Researcher: An aspartate on one of the target's helices sits among several loop residues of my nanobody. The target is a glutaredoxin domain-containing protein from Actinomycetota.

Target sequence: MSKRDLLVLCHPRCSTCKRALRWLDDHGIPYELRDIVRDNPSAEELAAWHRLSGLPIRRLFNTSGTLYREQGVRARLDAGMTDEECYGLLATSGMLVRRPLVVGDGLALVGFREREWEGRLL

Starting nanobody, numbered sequentially: QVQLVETGGGSVQAGDSLTLSCAASERIDDFNVMGWYRQVPGKEREPVAALYIKADKTNYADSVEGRFTISRDNAKNTMYLRMSSLKPEDTAVYYCAARGWYDDWLLYLYWGQGTQVTVSS

In silico complex, binder last:
Amino acid sequence: MSKRDLLVLCHPRCSTCKRALRWLDDHGIPYELRDIVRDNPSAEELAAWHRLSGLPIRRLFNTSGTLYREQGVRARLDAGMTDEECYGLLATSGMLVRRPLVVGDGLALVGFREREWEGRLL
Amino acid sequence: QVQLVETGGGSVQAGDSLTLSCAASERIDDFNVMGWYRQVPGKEREPVAALYIKADKTNYADSVEGRFTISRDNAKNTMYLRMSSLKPEDTAVYYCAARGWYDDWLLYLYWGQGTQVTVSS
């Protein structure tokens, strides 16, 4: 059985993150934790993880967060923010980044979607 | 609150065996993960062994695989670390740790107080 170094970026008091961490524990999947707010991702990390995820850049944003709304992020995205501008914005605060975020071994999973995680991590 | 108490530490010679015990204040089946960490002075704690309760899976650090065995006795609420073929490099304070459903607000493990293991060459 190969050992994999997975890193999970999450906020510990987030209910979705807690469900995700429990899911990983229940399946015996080792991981390291990183506080997505206290130790937020850099623009360089976000660019790499966005590419690995294969997702539209909008999926990296925490759209339900107060900061997303207050900073008018949707309107800025609709006006044509480039991917590079998005990485810069996301790097200003982990409050803007969708969590949980699982990275390692050539993958990046954004948000907890149990069926996706079953296909990618089991 | 979760309480974990390590026992069984001591001084032994290289090549000897030693078994550590971790008595838990909760039933073993109520945890998600239990495990052992160790710390050498001046270094960060490092994982040694983990027992994933629901999956019934174990995970070991490369440095101890094949020599250490993690196990449990549910009737005694106790987890064990059987350490064989001990080396001077295994000298450390060993900590029992647990993570479970009672702890919805924490990202890190609950810790015991630690027990010293010293292996002389």

How do they meet?

Modeller: All structures and outcomes here are computed, not measured. That aspartate is the target's Asp25. It hydrogen-bonds to the binder's Asn32 in CDR1, forms a salt bridge with Arg99 in CDR3, and touches Val33 and Tyr52. Next door, the binder's Lys54 pairs with the target's Asp26.

Researcher: What does Y52I, in CDR2, do to binding?

Modeller: It weakens predicted binding sharply. Tyr52 lies across the target's Asp25, Gly28, Ile29 and Pro30, where the helix runs into a loop. With isoleucine, the binder has no reliable placement. A branched aliphatic group probably cannot cover this stretch as a flat ring does.

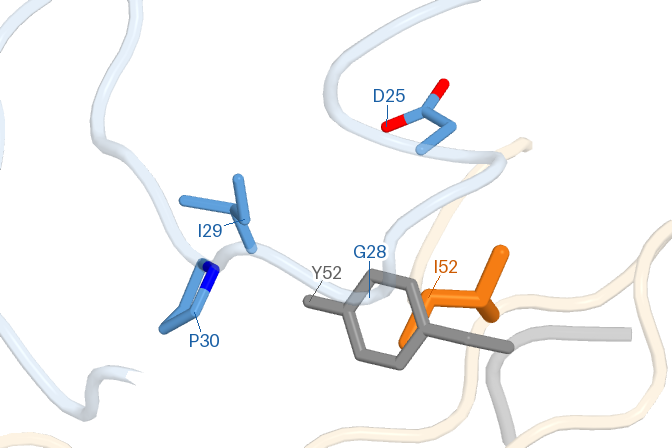
Y52I beside the target's Asp25, Gly28, Ile29 and Pro30, with the old side chain gray, the new one orange and target residues blue. Only one of the repeated predictions is pictured each time, with dashes for its possible hydrogen bonds; the text follows the consensus of the predictions, so the two can differ.

Researcher: Would N32T give me a better binder?

Modeller: Yes, a better one by prediction, and it becomes the running best. Threonine touches and hydrogen-bonds to the target's Asp25, just as asparagine does. A hydroxyl is a good partner for a carboxylate, but the contacts alone don't explain the gain.

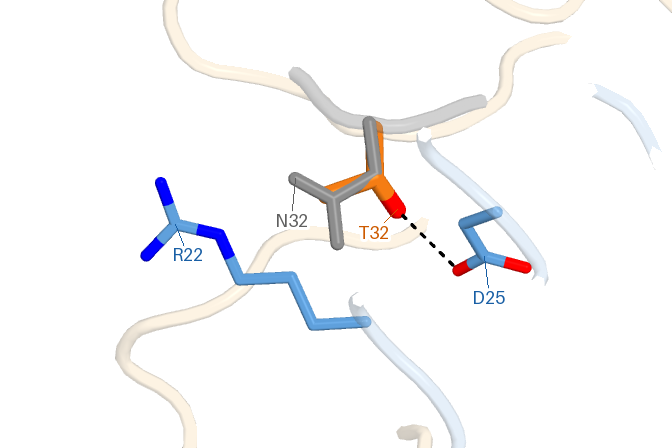
N32T with the target's Arg22 and Asp25.

Researcher: Identify the impact of T32S on binding strength.

Modeller: Predicted strength is essentially unaffected, so Thr32 stays. Serine keeps both the contact and the hydrogen bond with the target's Asp25, suggesting that threonine's methyl group adds little.

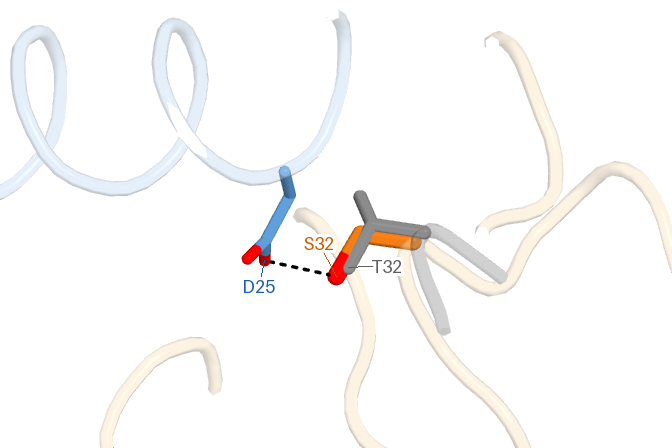
T32S with the target's Asp25.

Researcher: What does Y52T do?

Modeller: It greatly weakens modelled binding. In the running best, Tyr52 rests against the target's Asp25, Gly28 and Pro30, whereas this variant has no dependable pose. Threonine has a hydroxyl too, but presumably lacks the reach and breadth of the ring.

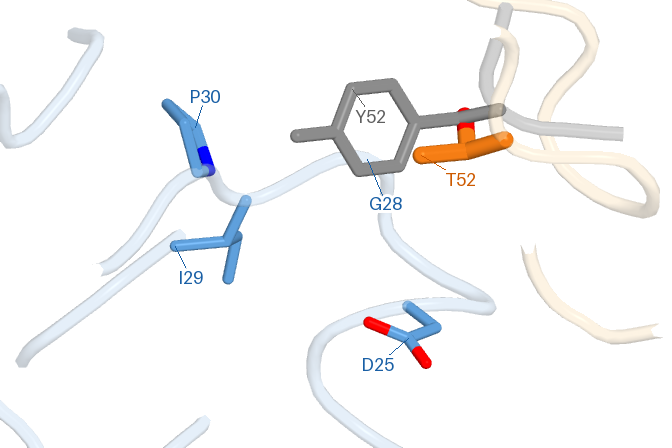
Y52T with the target's Asp25, Gly28, Ile29 and Pro30.

Researcher: Would Y52N make a better binder?

Modeller: No, it is predicted to be far worse. The fit remains uncertain, so there are no trustworthy new contacts to describe. Asparagine's amide is planar, but probably too small and polar to replace the ring against the target's Gly28 and Pro30.

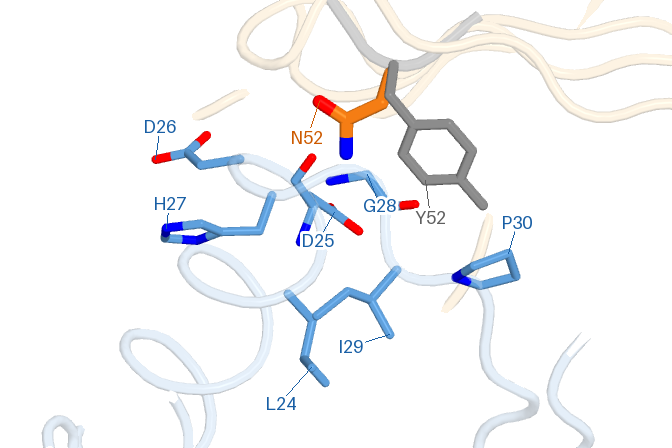
Y52N, with the variant laid onto the earlier design's pose, near the target's Asp25, Gly28, Ile29 and Pro30.

Researcher: How does N59Y, also in CDR2, affect binding strength?

Modeller: Computed strength increases, and this variant is now the running best. Asn59 only grazes the target's Pro30. Tyrosine settles against Pro30 and Lys3 and hydrogen-bonds to the backbone of Gly28. Aromatic rings fit well against proline and lysine's hydrocarbon stem, so the gain plausibly combines nonpolar contact with a polar anchor.

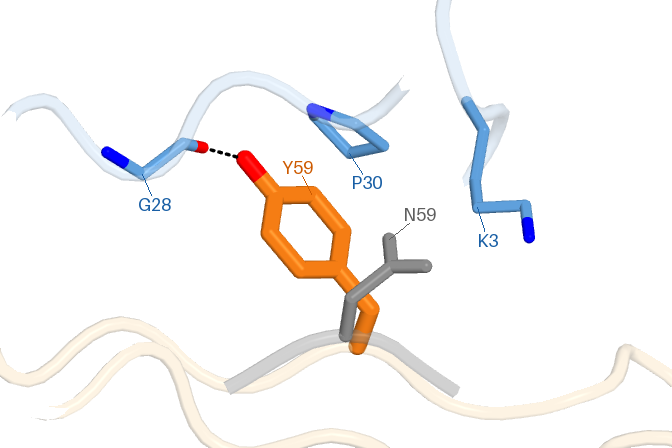
N59Y with the target's Lys3, Gly28 and Pro30.

Researcher: What does L106S, in CDR3, do to binding?

Modeller: Nothing notable; predicted binding holds steady, and Leu106 stays. The leucine only brushes the target's Lys18, and serine has no lasting contact. Elsewhere, the binder's Tyr102 comes against the target's Arg22. There seems to be little to lose at position 106 in this pose.

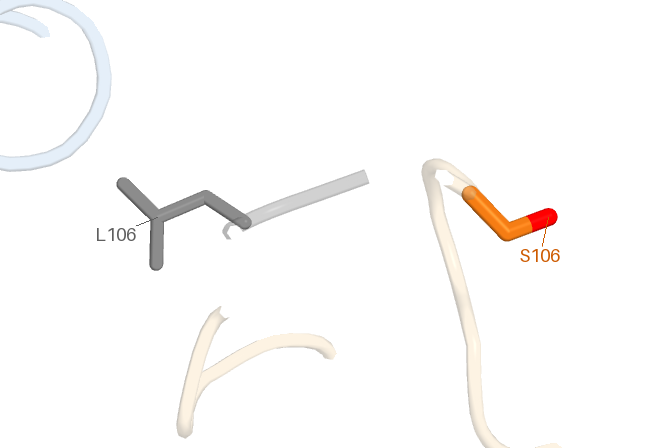
L106S, with the old binder laid onto the new pose and no target residue close enough to draw.

Researcher: Would D104S be an improvement?

Modeller: No, expect an equivalent binder, so Asp104 remains. Aspartate and serine alike just skim the target's Lys18. Opposite charges could attract here, but removing the acid changes little, so that pairing apparently isn't holding the interface together.

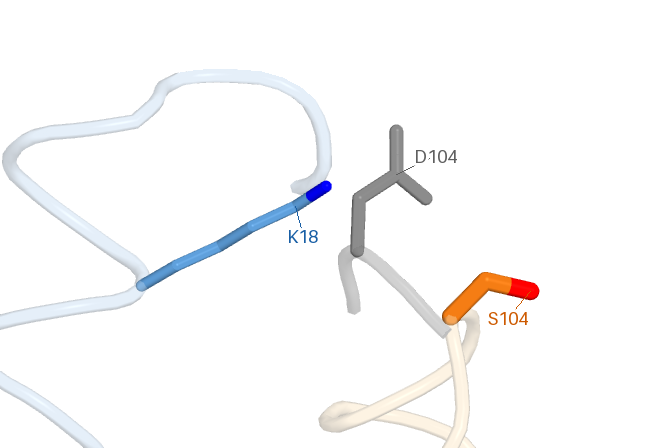
D104S with the target's Lys18.

Researcher: What is the impact of L107I, further along CDR3?

Modeller: Modelled binding strength is about the same, and the mutation isn't kept. Leu107 leans on Leu33 in a target strand, while isoleucine makes no consistent contact. That small hydrophobic touch seems to contribute little.

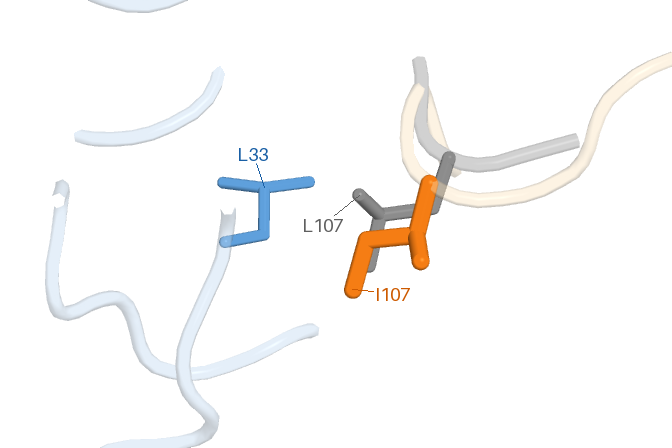
L107I with the target's Leu33.

Researcher: What does Y59E do to binding?

Modeller: It weakens it in the prediction. Glutamate still touches the target's Pro30 but loses tyrosine's Lys3 contact and hydrogen bond to Gly28, and no salt bridge to Lys3 appears.

The binder's Lys57 takes up a bond to the Gly28 backbone, and its Trp101 and Trp105 reach the target's Leu21 and Arg13, respectively. Meanwhile, its Tyr52 loses the target's Ile29, and its Ala55 loses His27. The gains apparently fail to cover the losses, and Tyr59 stays.

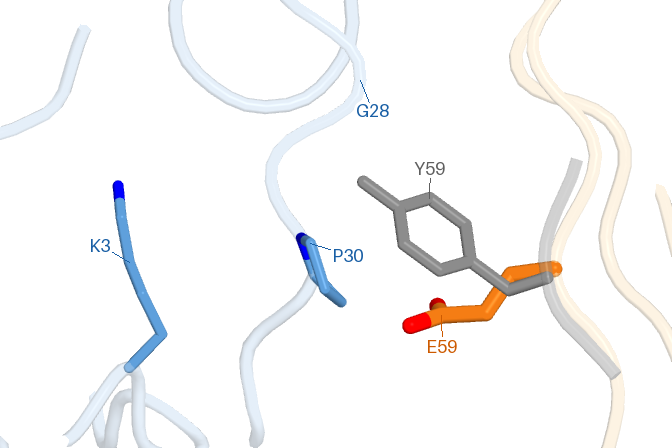
Y59E with the target's Lys3, Gly28 and Pro30.

Researcher: Would Y59D give me a better binder?

Modeller: No, a worse one is predicted. The shorter acid hardly reaches the target's Pro30 and gives up the Lys3 contact and the Gly28 bond. The binder's Lys57 again bonds to that backbone instead. Both acids suggest that this spot favors tyrosine's broad ring over a negative charge, despite the nearby lysine.

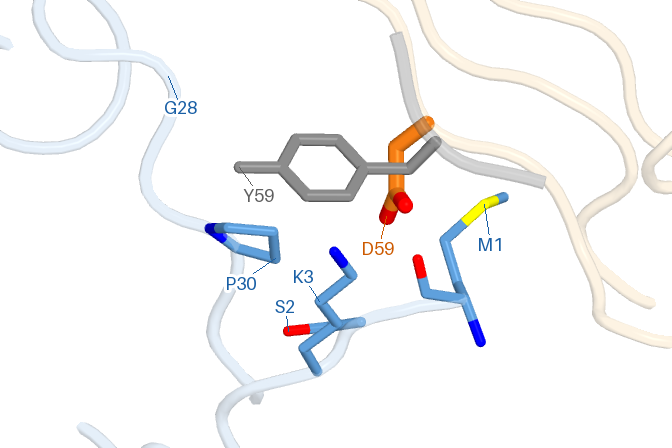
Y59D with the target's Met1, Ser2, Lys3, Gly28 and Pro30.

Researcher: Identify the impact of D103G, in CDR3.

Modeller: Computed binding strength is largely unaffected, so Asp103 is retained. It has only a glancing contact with the target's Lys18, and glycine has no stable one. The binder's Ala50 meets the target's Met1 and its Trp101 meets Leu21, while its Arg99 loses a hydrogen bond to the target's Tyr31. These shifts may roughly cancel.

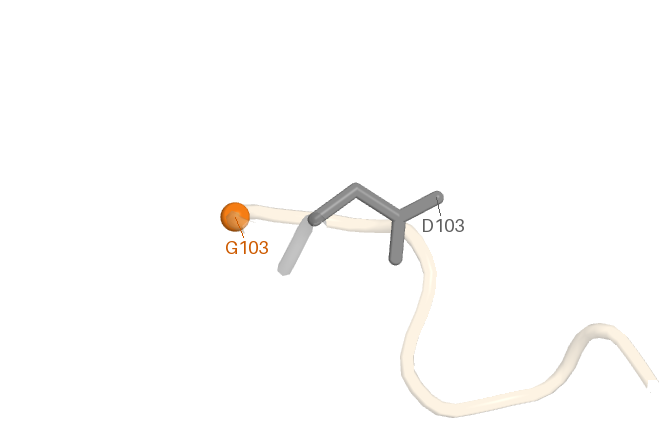
D103G, with no target residue close enough to draw.

Researcher: What does T32S do now that Tyr59 is in place?

Modeller: Nothing notable; predicted binding again holds steady, and Thr32 stays. Either side chain touches and hydrogen-bonds to the target's Asp25, consistent with their shared hydroxyl being the useful part.

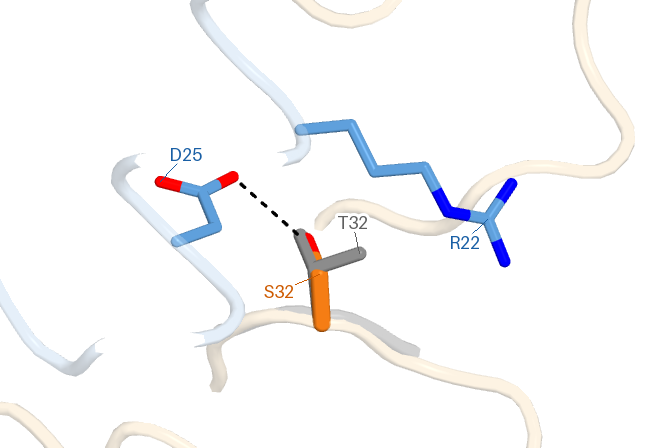
T32S with the target's Arg22 and Asp25.

Researcher: Would L107F give me a better binder?

Modeller: Yes, it is predicted to bind better, and it becomes the running best. Where leucine touches only the target's Leu33, phenylalanine spreads across Cys10, Pro12, Leu33, Arg34 and Asp35. The ring seems to fill a surface that neither leucine nor isoleucine covers.

More of CDR3 engages too. The binder's Trp101 meets the target's Leu21, its Trp105 meets Arg13, and its Leu106 forms a backbone-to-backbone hydrogen bond with Pro12. Some of the gain may therefore come from the loop seating more fully.

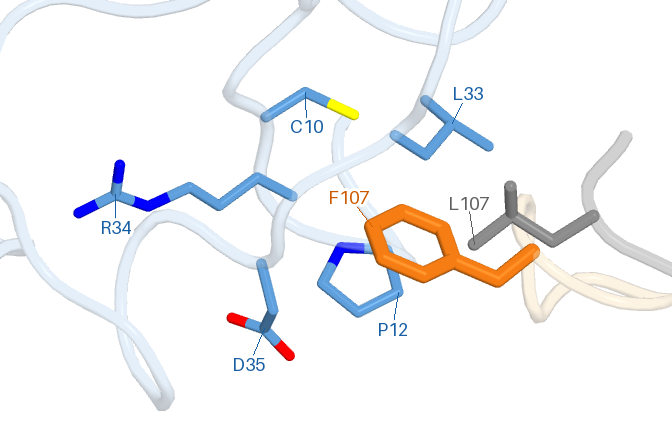
L107F with the target's Cys10, Pro12, Leu33, Arg34 and Asp35.

Researcher: How does Y52R affect binding strength?

Modeller: Predicted strength decreases steeply, so Tyr52 stays. Its contacts with the target's Asp25, Gly28, Ile29 and Pro30 give way to a complex with no credible arrangement. Arginine could in principle pair with Asp25 or Asp26, but a flexible, charged chain appears to be no substitute for the ring.

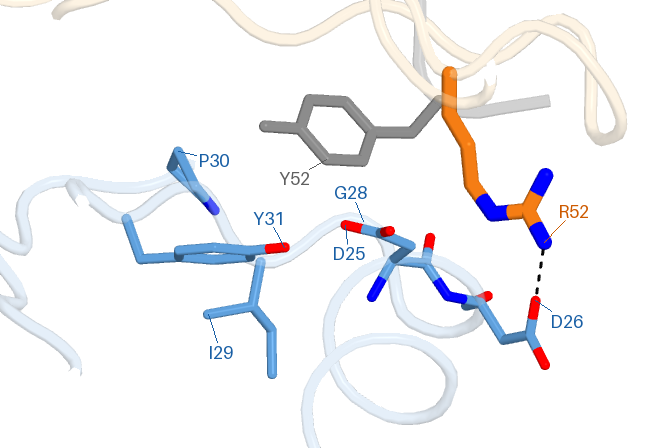
Y52R with the target's Asp25, Asp26, Gly28, Ile29, Pro30 and Tyr31.

Researcher: Which design comes out best overall?

Modeller: The one carrying N32T, N59Y and L107F. It is predicted to bind far better than the start, with a confidently modelled interface.

Final sequence: QVQLVETGGGSVQAGDSLTLSCAASERIDDFTVMGWYRQVPGKEREPVAALYIKADKTYYADSVEGRFTISRDNAKNTMYLRMSSLKPEDTAVYYCAARGWYDDWLFYLYWGQGTQVTVSS

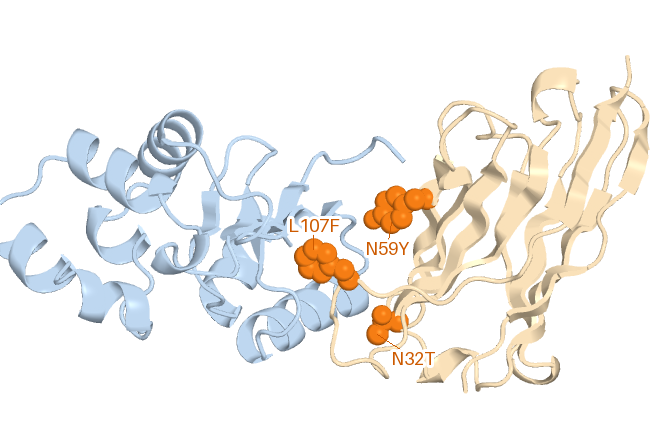
The whole final complex, with the target pale blue, the binder pale orange and the side chains that differ from the start as orange spheres.

Researcher: So what does this target want from a binder?

Modeller: The predictions favor aromatic side chains at three binder positions: Tyr52 across the target's Asp25 and Gly28 to Pro30, Tyr59 against Lys3 and Pro30 with a bond to the Gly28 backbone, and Phe107 over the strand surface around Cys10 and Leu33. At binder position 32, they favor a small hydroxyl side chain facing Asp25, whether threonine or serine.

The binder's Arg99 and Lys54 supply salt bridges to the target's Asp25 and Asp26, and its Trp101 and Trp105 add contact, though no variant tests these four. Binder positions 103, 104 and 106 each tolerate a smaller residue before Phe107 arrives. With Phe107 present, however, Leu106 lies against the target's Pro12, Cys17, Lys18 and Leu21, so its tolerance may not carry over.

The predictions argue against acids at binder position 59 and, most strongly, against trading Tyr52 for an aliphatic, small polar or positively charged residue.